User: The target is Protein Abitram from Poaceae.

Target sequence: MAGEDAAACAPQVGGHAPRDAASFDEETRALIAPDAGSLPATPPSAVEANFARYFAADYLNPGHDQYVYRHPNGLCVVGLAPAHVALKEEGGITAIDFNVGKTDRSEIKVTGKRKRNAQHLQENSALCKVCTKDKTFVVRCCVKGQLLEINDRLMKQPDLLNTSADREGYIAIFMQKPADWLKVKDKFLSFEEYKNLRGIC

Starting binder: MSYKEFLELLLEILEYIGFNKLSKEEQKVILNFFKNIKQKGYGLDPLSPKLFRLFVMSMVESGFSPKEVAEGMKRFF

Computed backbone of the complex, before any changes:
């Protein structure tokens, strides 16, 4: 049965309809349902388990440090690294703007757009601007690839960049071709190398 | 996102890939994958379900078959 709010990425819906044509029986649902009593208090993260963590220090500007958490399948999560200069400003980051002049990166709809609306960006393309009390910092993509999503929560809750930059405060998600990664991977630091560079424990 | 919302996402993905039209062998592989996910508790953090969905949709939009998508799903986690 087609879902009505399949507006997102779902391929179909019946304007009417019950849950009969493609629905899953109760036995199938039971097989994938968790035992509610065994759920962990702190859920594991696929990023921690299956993504490699890479860092670019001083990306195009001193102190513009960014991370790229990359899965072998090409998914990349991009955000601000812990020692990014904007995070050191008094009062921290207070706003983010995905309108980078001729393009508004927030116009990517996860839920209804086909690939023809996809933004294919270069490493040095502007991704967004983050603002502190007195300054604005341009954040670059850091990866060449298809922009799949920006974190639209940041527009209403920019403090996530200050408190949870590596988690809820991520900035964008890209899909990168493996061949493009191989061309640039040597330019990135490991997490240990980044920590050593910035004196982070 | 609640676990119930994540479960509905997984069921939505199964429908999207045509799970009911796969062979019993293929279905078993996919169901074992989901059993492993639930044993580990993946999908309760805010980012993992989003990344998983984006990966699956990217494969579908690139023209991968349902069998290839199922194999990619196994390797994501």
């Amino acid at each position: 049965m087609a879902g009505e709010d399949a507006a997102a990425c779902a391929p179909q819906v019946g304007g009417h309809a019950p849950r009969d044509a493609a629905s899953f029986d109760e036995e199938t649902r039971a097989l994938i349902a968790p035992d509610a009593g065994s759920l962990p208090a702190t859920p594991p993260s696929a990023v921690e388990a299956n993504f490699a963590r890479y860092f670019a220090a001083d990306y195009l500007n001193p102190g513009h440090d960014q991370y790229v958490y990359r899965h072998p399948n090409g998914l990349c999560v991009v955000g601000l690294a812990p020692a990014h200069v904007a995070l050191k400003e008094e009062g921290g980051i207070t706003a983010i703007d995905f309108n980078v002049g001729k393009t508004d990166r927030s116009e990517i709809k996860v839920t209804g757009k086909r690939k023809r609306n996809a933004q294919h960006l270069q490493e040095n393309s502007a991704l967004c601007k983050v603002c502190t009390k007195d300054k604005t910092f341009v954040v670059r993509c850091c990866v060449k690839g298809q922009l799949l999503e920006i974190n639209d929560r940041l527009m209403k809750q920019p403090d996530l960049l200050n408190t949870s930059a590596d988690r809820e405060g991520y900035i964008a998600i890209f899909m990168q071709k493996p061949a493009d990664w191989l061309k640039v991977k040597d330019k990135f630091l490991s997490f240990e190398e980044y920590k050593n560079l910035r004196g982070i424990c | 996102m609640s676990y119930k919302e994540f479960l509905e996402l997984l069921l939505e993905i199964l429908e999207y890939i045509g799970f009911n039209k796969l062979s019993k062998e293929e279905q078993k592989v996919i169901l074992n994958f989901f059993k492993n996910i639930k044993q580990k508790g993946y999908g309760l953090d805010p980012l993992s379900p989003k990344l998983f969905r984006l990966f699956v949709m990217s494969m579908v939009e690139s023209g991968f078959s349902p069998k290839e998508v199922a194999e990619g799903m196994k390797r994501f986690f």

All structures and binding effects here are predictions; none of these binders has been made or tested.

The binder's L51 touches target F51, V77 and I173, its L54 touches target L148, E149 and I173, and its R53 has no steady partner. Is binding impaired by L51W, R53H and L54Y?

Model: Yes, severely impaired in the prediction, with no reliable pose. The larger rings may not fit where the leucines sit. The starting binder remains the template, the design each candidate builds on.

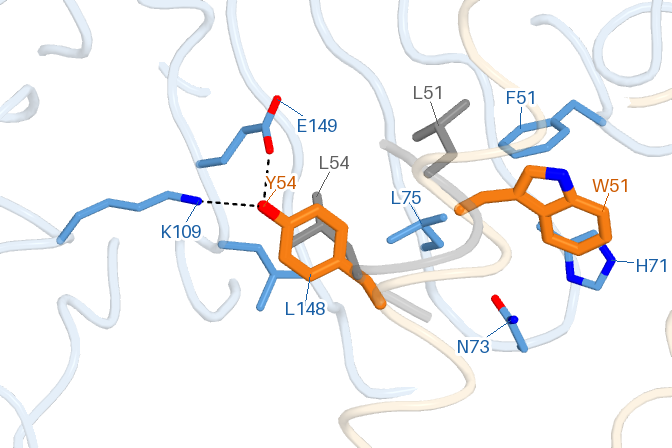
L51W and L54Y near target F51, L148 and E149, with old side chains gray, new ones orange and target residues blue. Here and below, any dashes link polar atoms that lie close in one sampled model; the discussion ignores those that don't recur across predictions.

User: Binder N20 contacts target F24 and the S23 backbone, binder D45 meets target S45, and binder Y16 lacks steady contacts. Should I expect Y16L, N20G and D45F to boost binding?

Model: No, expect a steep decline. No clear pose emerges, perhaps because glycine removes a hydrogen bond and loosens the loop.

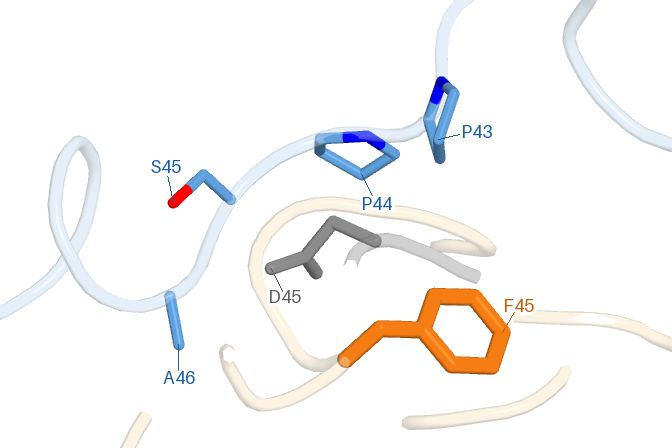
D45F laid onto the template's pose, near target P44 and S45.

User: Binder F55 touches target N73 and L75; binder F76 touches target F51, H71 and L75. Say we engineer in F55Y and F76Y. Gain, loss, or no real change?

Model: A predicted loss, with uncertain placement. Burying an added hydroxyl may be costly at either position.

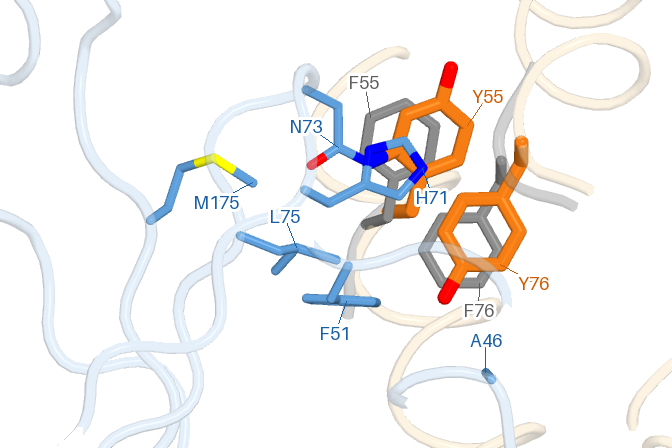
F55Y and F76Y near target F51, H71, N73 and L75.

User: Binder K35 grazes target L31, while binder K38 hydrogen-bonds to the target's L31 and A33 backbone. Does the K35V, K38R candidate hold on as well as before?

Model: Yes, about as well, as modelled. V35 meets target I32, and R38 only brushes target D35 and L39. The pose shifts, and gains and losses elsewhere may cancel. The template stays.

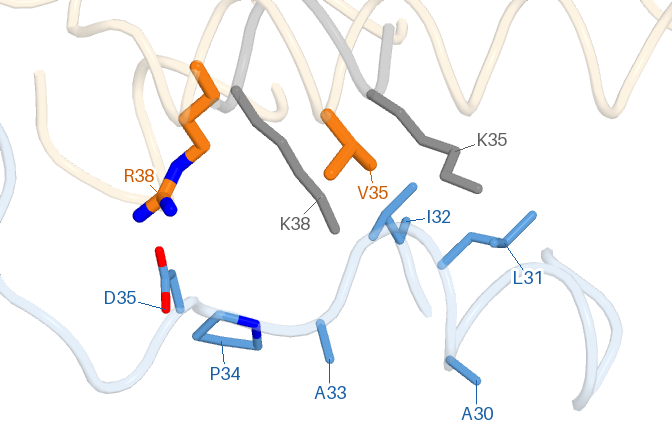
K35V and K38R near target L31, I32 and D35.

User: Binder L47 rests against target V47 and Y170, and binder L51 against target F51, V77 and I173. Is binding impaired by L47V and L51F?

Model: Yes, it is predicted to suffer, and the pose is unresolved. Both replacements are hydrophobic, so shape probably matters here.

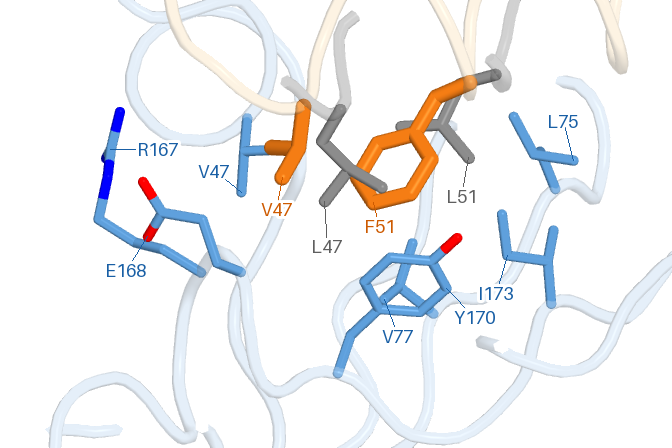
L47V and L51F near target V47, V77, Y170 and I173.

User: Binder K4 has no steady contact, and binder F55 lies on target N73 and L75. Should I expect K4A and F55Y to boost binding?

Model: Yes, a large boost is predicted, and this becomes the template. Y55 keeps target N73, and binder L47 gains target R167. The hydroxyl may suit polar N73, and alanine may steady the first helix, but neither mutation is isolated. F76Y now looks the likelier problem in the earlier tyrosine pair.

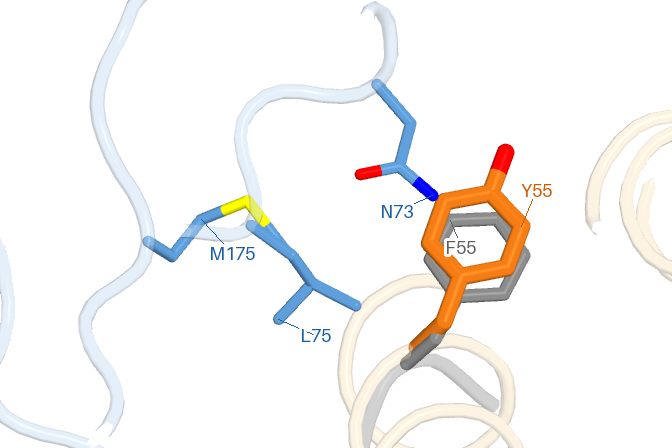
F55Y near target N73, L75 and M175.

User: Binder L51 now also touches target L75, and binder R75 skims target H71. Say we introduce L51F and R75Q. Gain, loss, or no real change?

Model: A large computed loss, without a dependable pose. Phenylalanine may crowd the leucine's hydrophobic site, though R75Q could contribute.

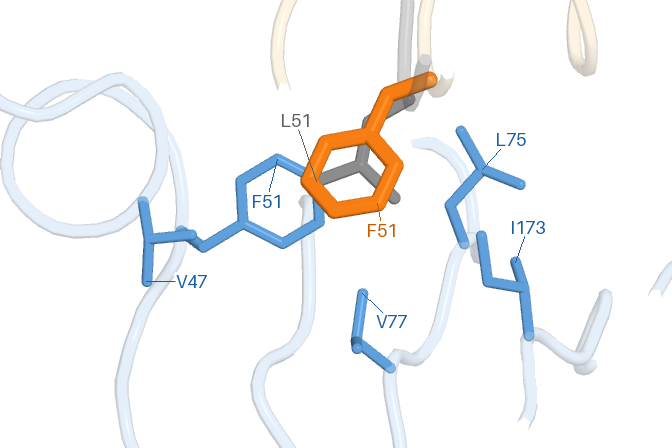
L51F near target F51, L75, V77 and I173.

User: Binder G18 has no regular partner, while binder L47 touches target V47, R167 and Y170. Does the G18F, L47I candidate hold on as well?

Model: No, it is predicted to hold far less well, and its placement is unclear. Isoleucine branches nearer the backbone and may fit poorly, or the loop may need glycine's flexibility.

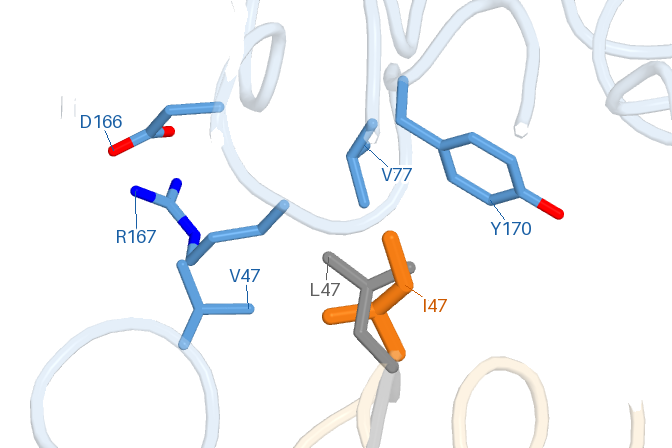
L47I near target V47, R167 and Y170.

User: Binder F76 lies against target F51, H71 and L75, binder L47 has those same three partners, and binder K21 has no steady one. Is binding impaired by K21H, L47Q and F76N?

Model: Yes, heavily, according to the prediction. No convincing pose forms, plausibly because polar amides replace two hydrophobic anchors.

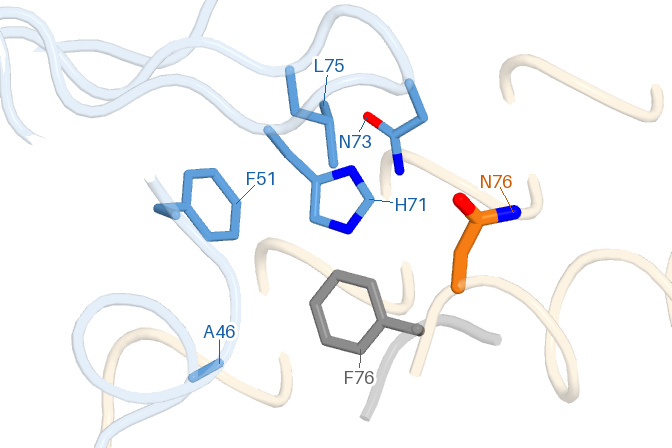
F76N near target F51, H71 and L75.

User: Binder F34 touches target L31, and binder Y42 spans target P44, S45 and A46. Should I expect F34L and Y42W to boost binding?

Model: No, expect a sharp decline. L34 makes no steady contact, W42 keeps only target P44, and binder F77 loses target A46. Leucine may be too short and tryptophan the wrong shape.

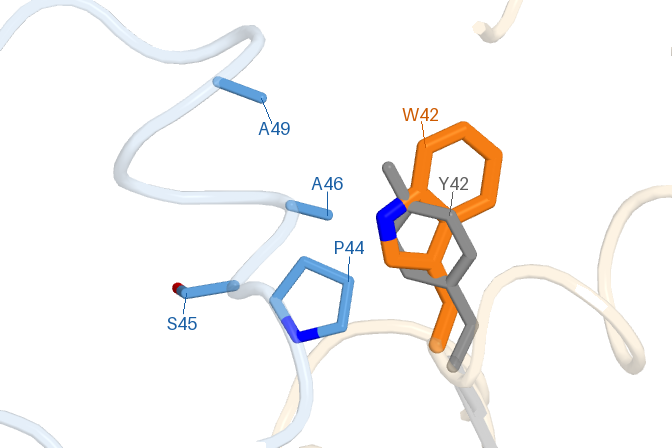
Y42W near target P44, S45 and A46.

User: Binder K50 forms a salt bridge with target E149 and touches Y170 and I173; binder S58 grazes target M175. Say we make K50H and S58L. Gain, loss, or no real change?

Model: A large predicted loss. L58 reaches target L148, but H50 only skims target E149 and Y170. Histidine is shorter and mostly neutral, so the missing salt bridge is a likely cause.

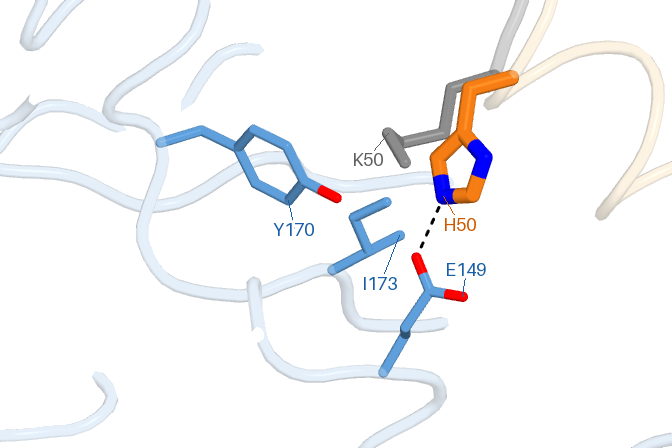
K50H near target E149, Y170 and I173.

User: Binder Q39 brushes target D35, S38 and L39, binder Y42 covers target P44 to A46, and binder L51 fills its hydrophobic site. Does the Q39Y, Y42A, L51Q candidate hold on as well?

Model: No, its modelled hold is much weaker, with no settled pose. Removing a ring and putting an amide among nonpolar residues could both hurt.

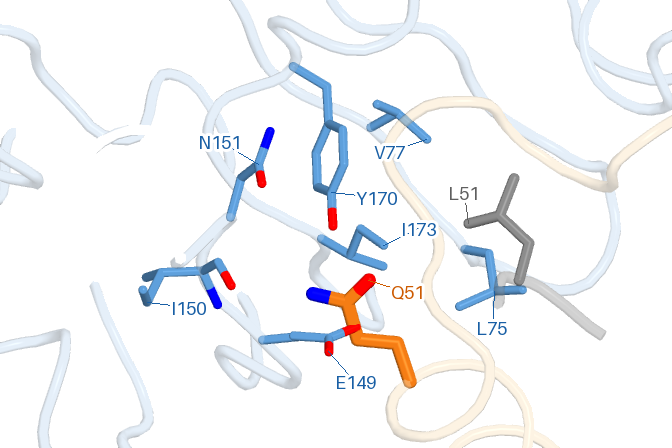
L51Q laid onto the template's pose, near target L75, V77 and I173.

User: Binder F19, F34 and Y55 touch target F24, L31 and N73, respectively. Is binding impaired by F19Y, F34Y and Y55I?

Model: Yes, predicted binding falls greatly. In a shifted pose, Y19 keeps target F24, Y34 moves to target I32, and I55 trades target N73 for L75. Losing the ring at 55 may matter, but so may the hydroxyl at 34.

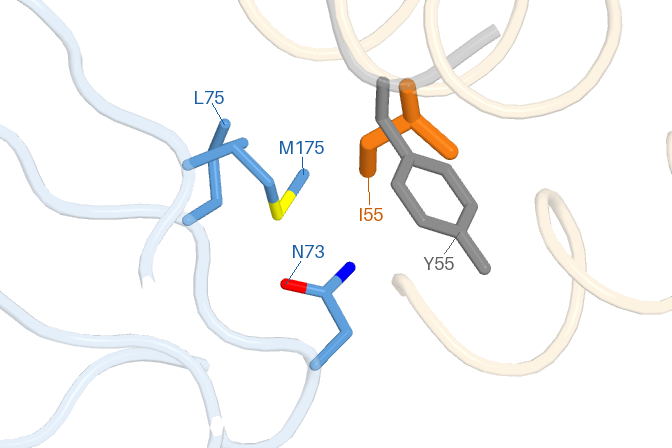
Y55I near target N73, L75 and M175.

User: Binder Q39 again sits lightly by target D35, binder Y42 on target P44 to A46, and binder L51 on target F51, L75, V77 and I173. Should I expect Q39E, Y42Q and L51A to boost binding?

Model: No, expect a major decline, with no trustworthy pose. Alanine probably leaves a cavity, glutamine lacks tyrosine's flat face, and glutamate may repel target D35.

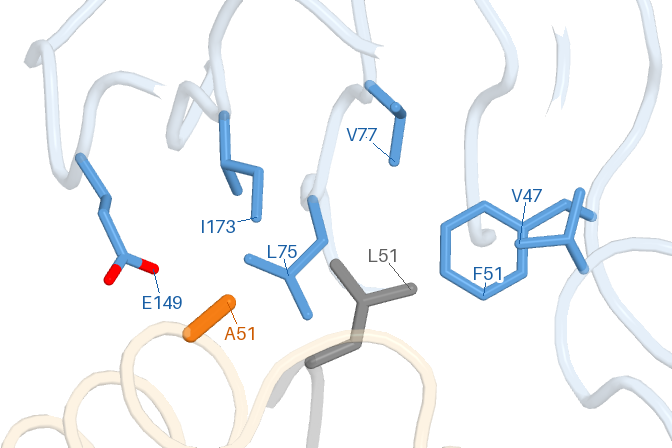
L51A laid onto the template's pose, near target F51, V77 and I173.

User: Binder K38 bonds to the target's L31 and A33 backbone and pairs with its D35; binder S58 just reaches target M175. Say we engineer in K38R and S58F. Gain, loss, or no real change?

Model: A predicted gain, and both mutations join the template. R38 hydrogen-bonds to the target's I32 backbone and touches its P34. Binder F58 and Y55 both meet target M175, and binder E8 forms a salt bridge with target R29. Aromatic rings suit methionine, which may explain the gain, although R38 could share the credit.

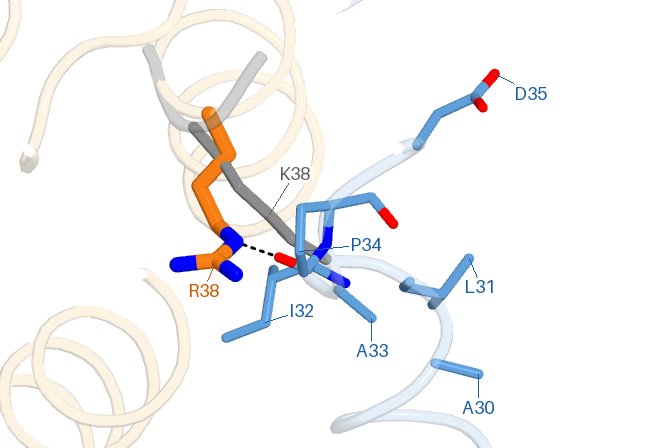
K38R near target I32, P34 and D35.

User: Binder G41 lightly contacts target L39, P40, P43 and P44, and binder K50 meets target E149, Y170 and I173. Does the G41Q, K50R candidate hold on as well?

Model: No, far less well in the prediction. Q41 rests on target L39 and P40, and R50 keeps the salt bridge to target E149. However, the pose shifts, and binder Y42 and L47 each lose a partner. The loop may need glycine's backbone freedom.

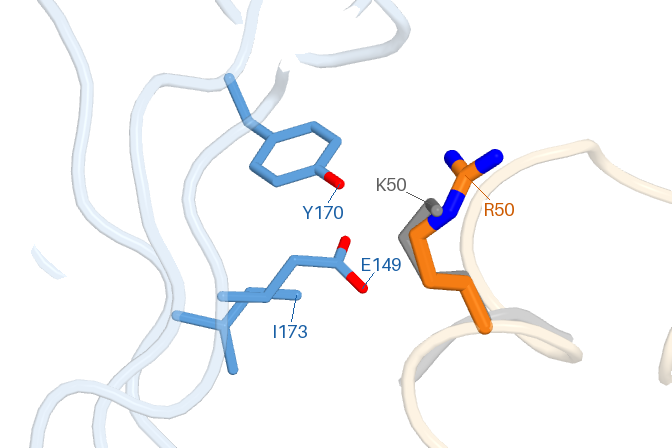
K50R near target E149, Y170 and I173.

User: Binder F19 touches target F24, binder P46 touches target E168, and binder K50 pairs with target E149. Is binding impaired by F19Y, P46Y and K50R?

Model: Not at all; predicted binding is enhanced, and all three are kept. Y19 stays on target F24, Y46 spans target E168 and Y170, and R50 retains target E149 and Y170. The added ring at 46 plausibly helps. This also suggests that F19Y and K50R are not the main causes of their earlier candidates' losses.

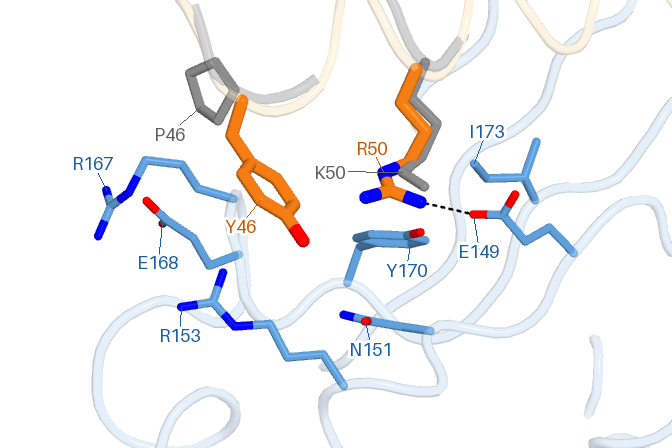
P46Y and K50R near target E149, E168 and Y170.

User: Which design comes out best, and what does this target want?

Model: The best carries K4A, F19Y, K38R, P46Y, K50R, F55Y and S58F, and is predicted to bind far better than the start.

Its sequence: MSYAEFLELLLEILEYIGYNKLSKEEQKVILNFFKNIRQKGYGLDYLSPRLFRLYVMFMVESGFSPKEVAEGMKRFF

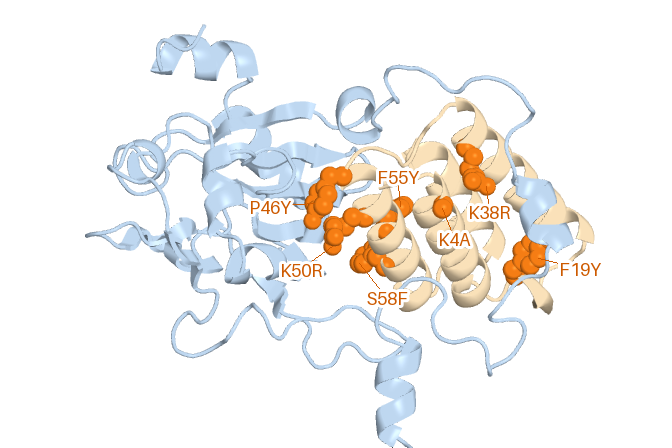
The final complex, with the target pale blue, the binder pale orange and side chains that differ from the start as orange spheres.

The predictions favor a closely fitted hydrophobic center: binder L47 on target Y170, binder L51 on target F51, V77 and I173, and binder F76 on target F51 and L75. Around it, they favor aromatic rings, with binder Y42, Y46, Y55 and F58 meeting target P44, Y170, N73 and M175, respectively. Binder position 50 appears to need a long positive side chain for target E149. Along the target's N-terminal stretch, its F24 accepts phenylalanine or tyrosine at binder position 19, while its I32 meets binder F34 and R38.

The predictions disfavor larger, smaller or polar replacements for binder L51, beta-branched or polar ones at 47, added polarity at 76, histidine at 50, and replacing Y42 or loop glycines G18 and G41. Every candidate combines mutations, so these preferences for single positions remain inferences.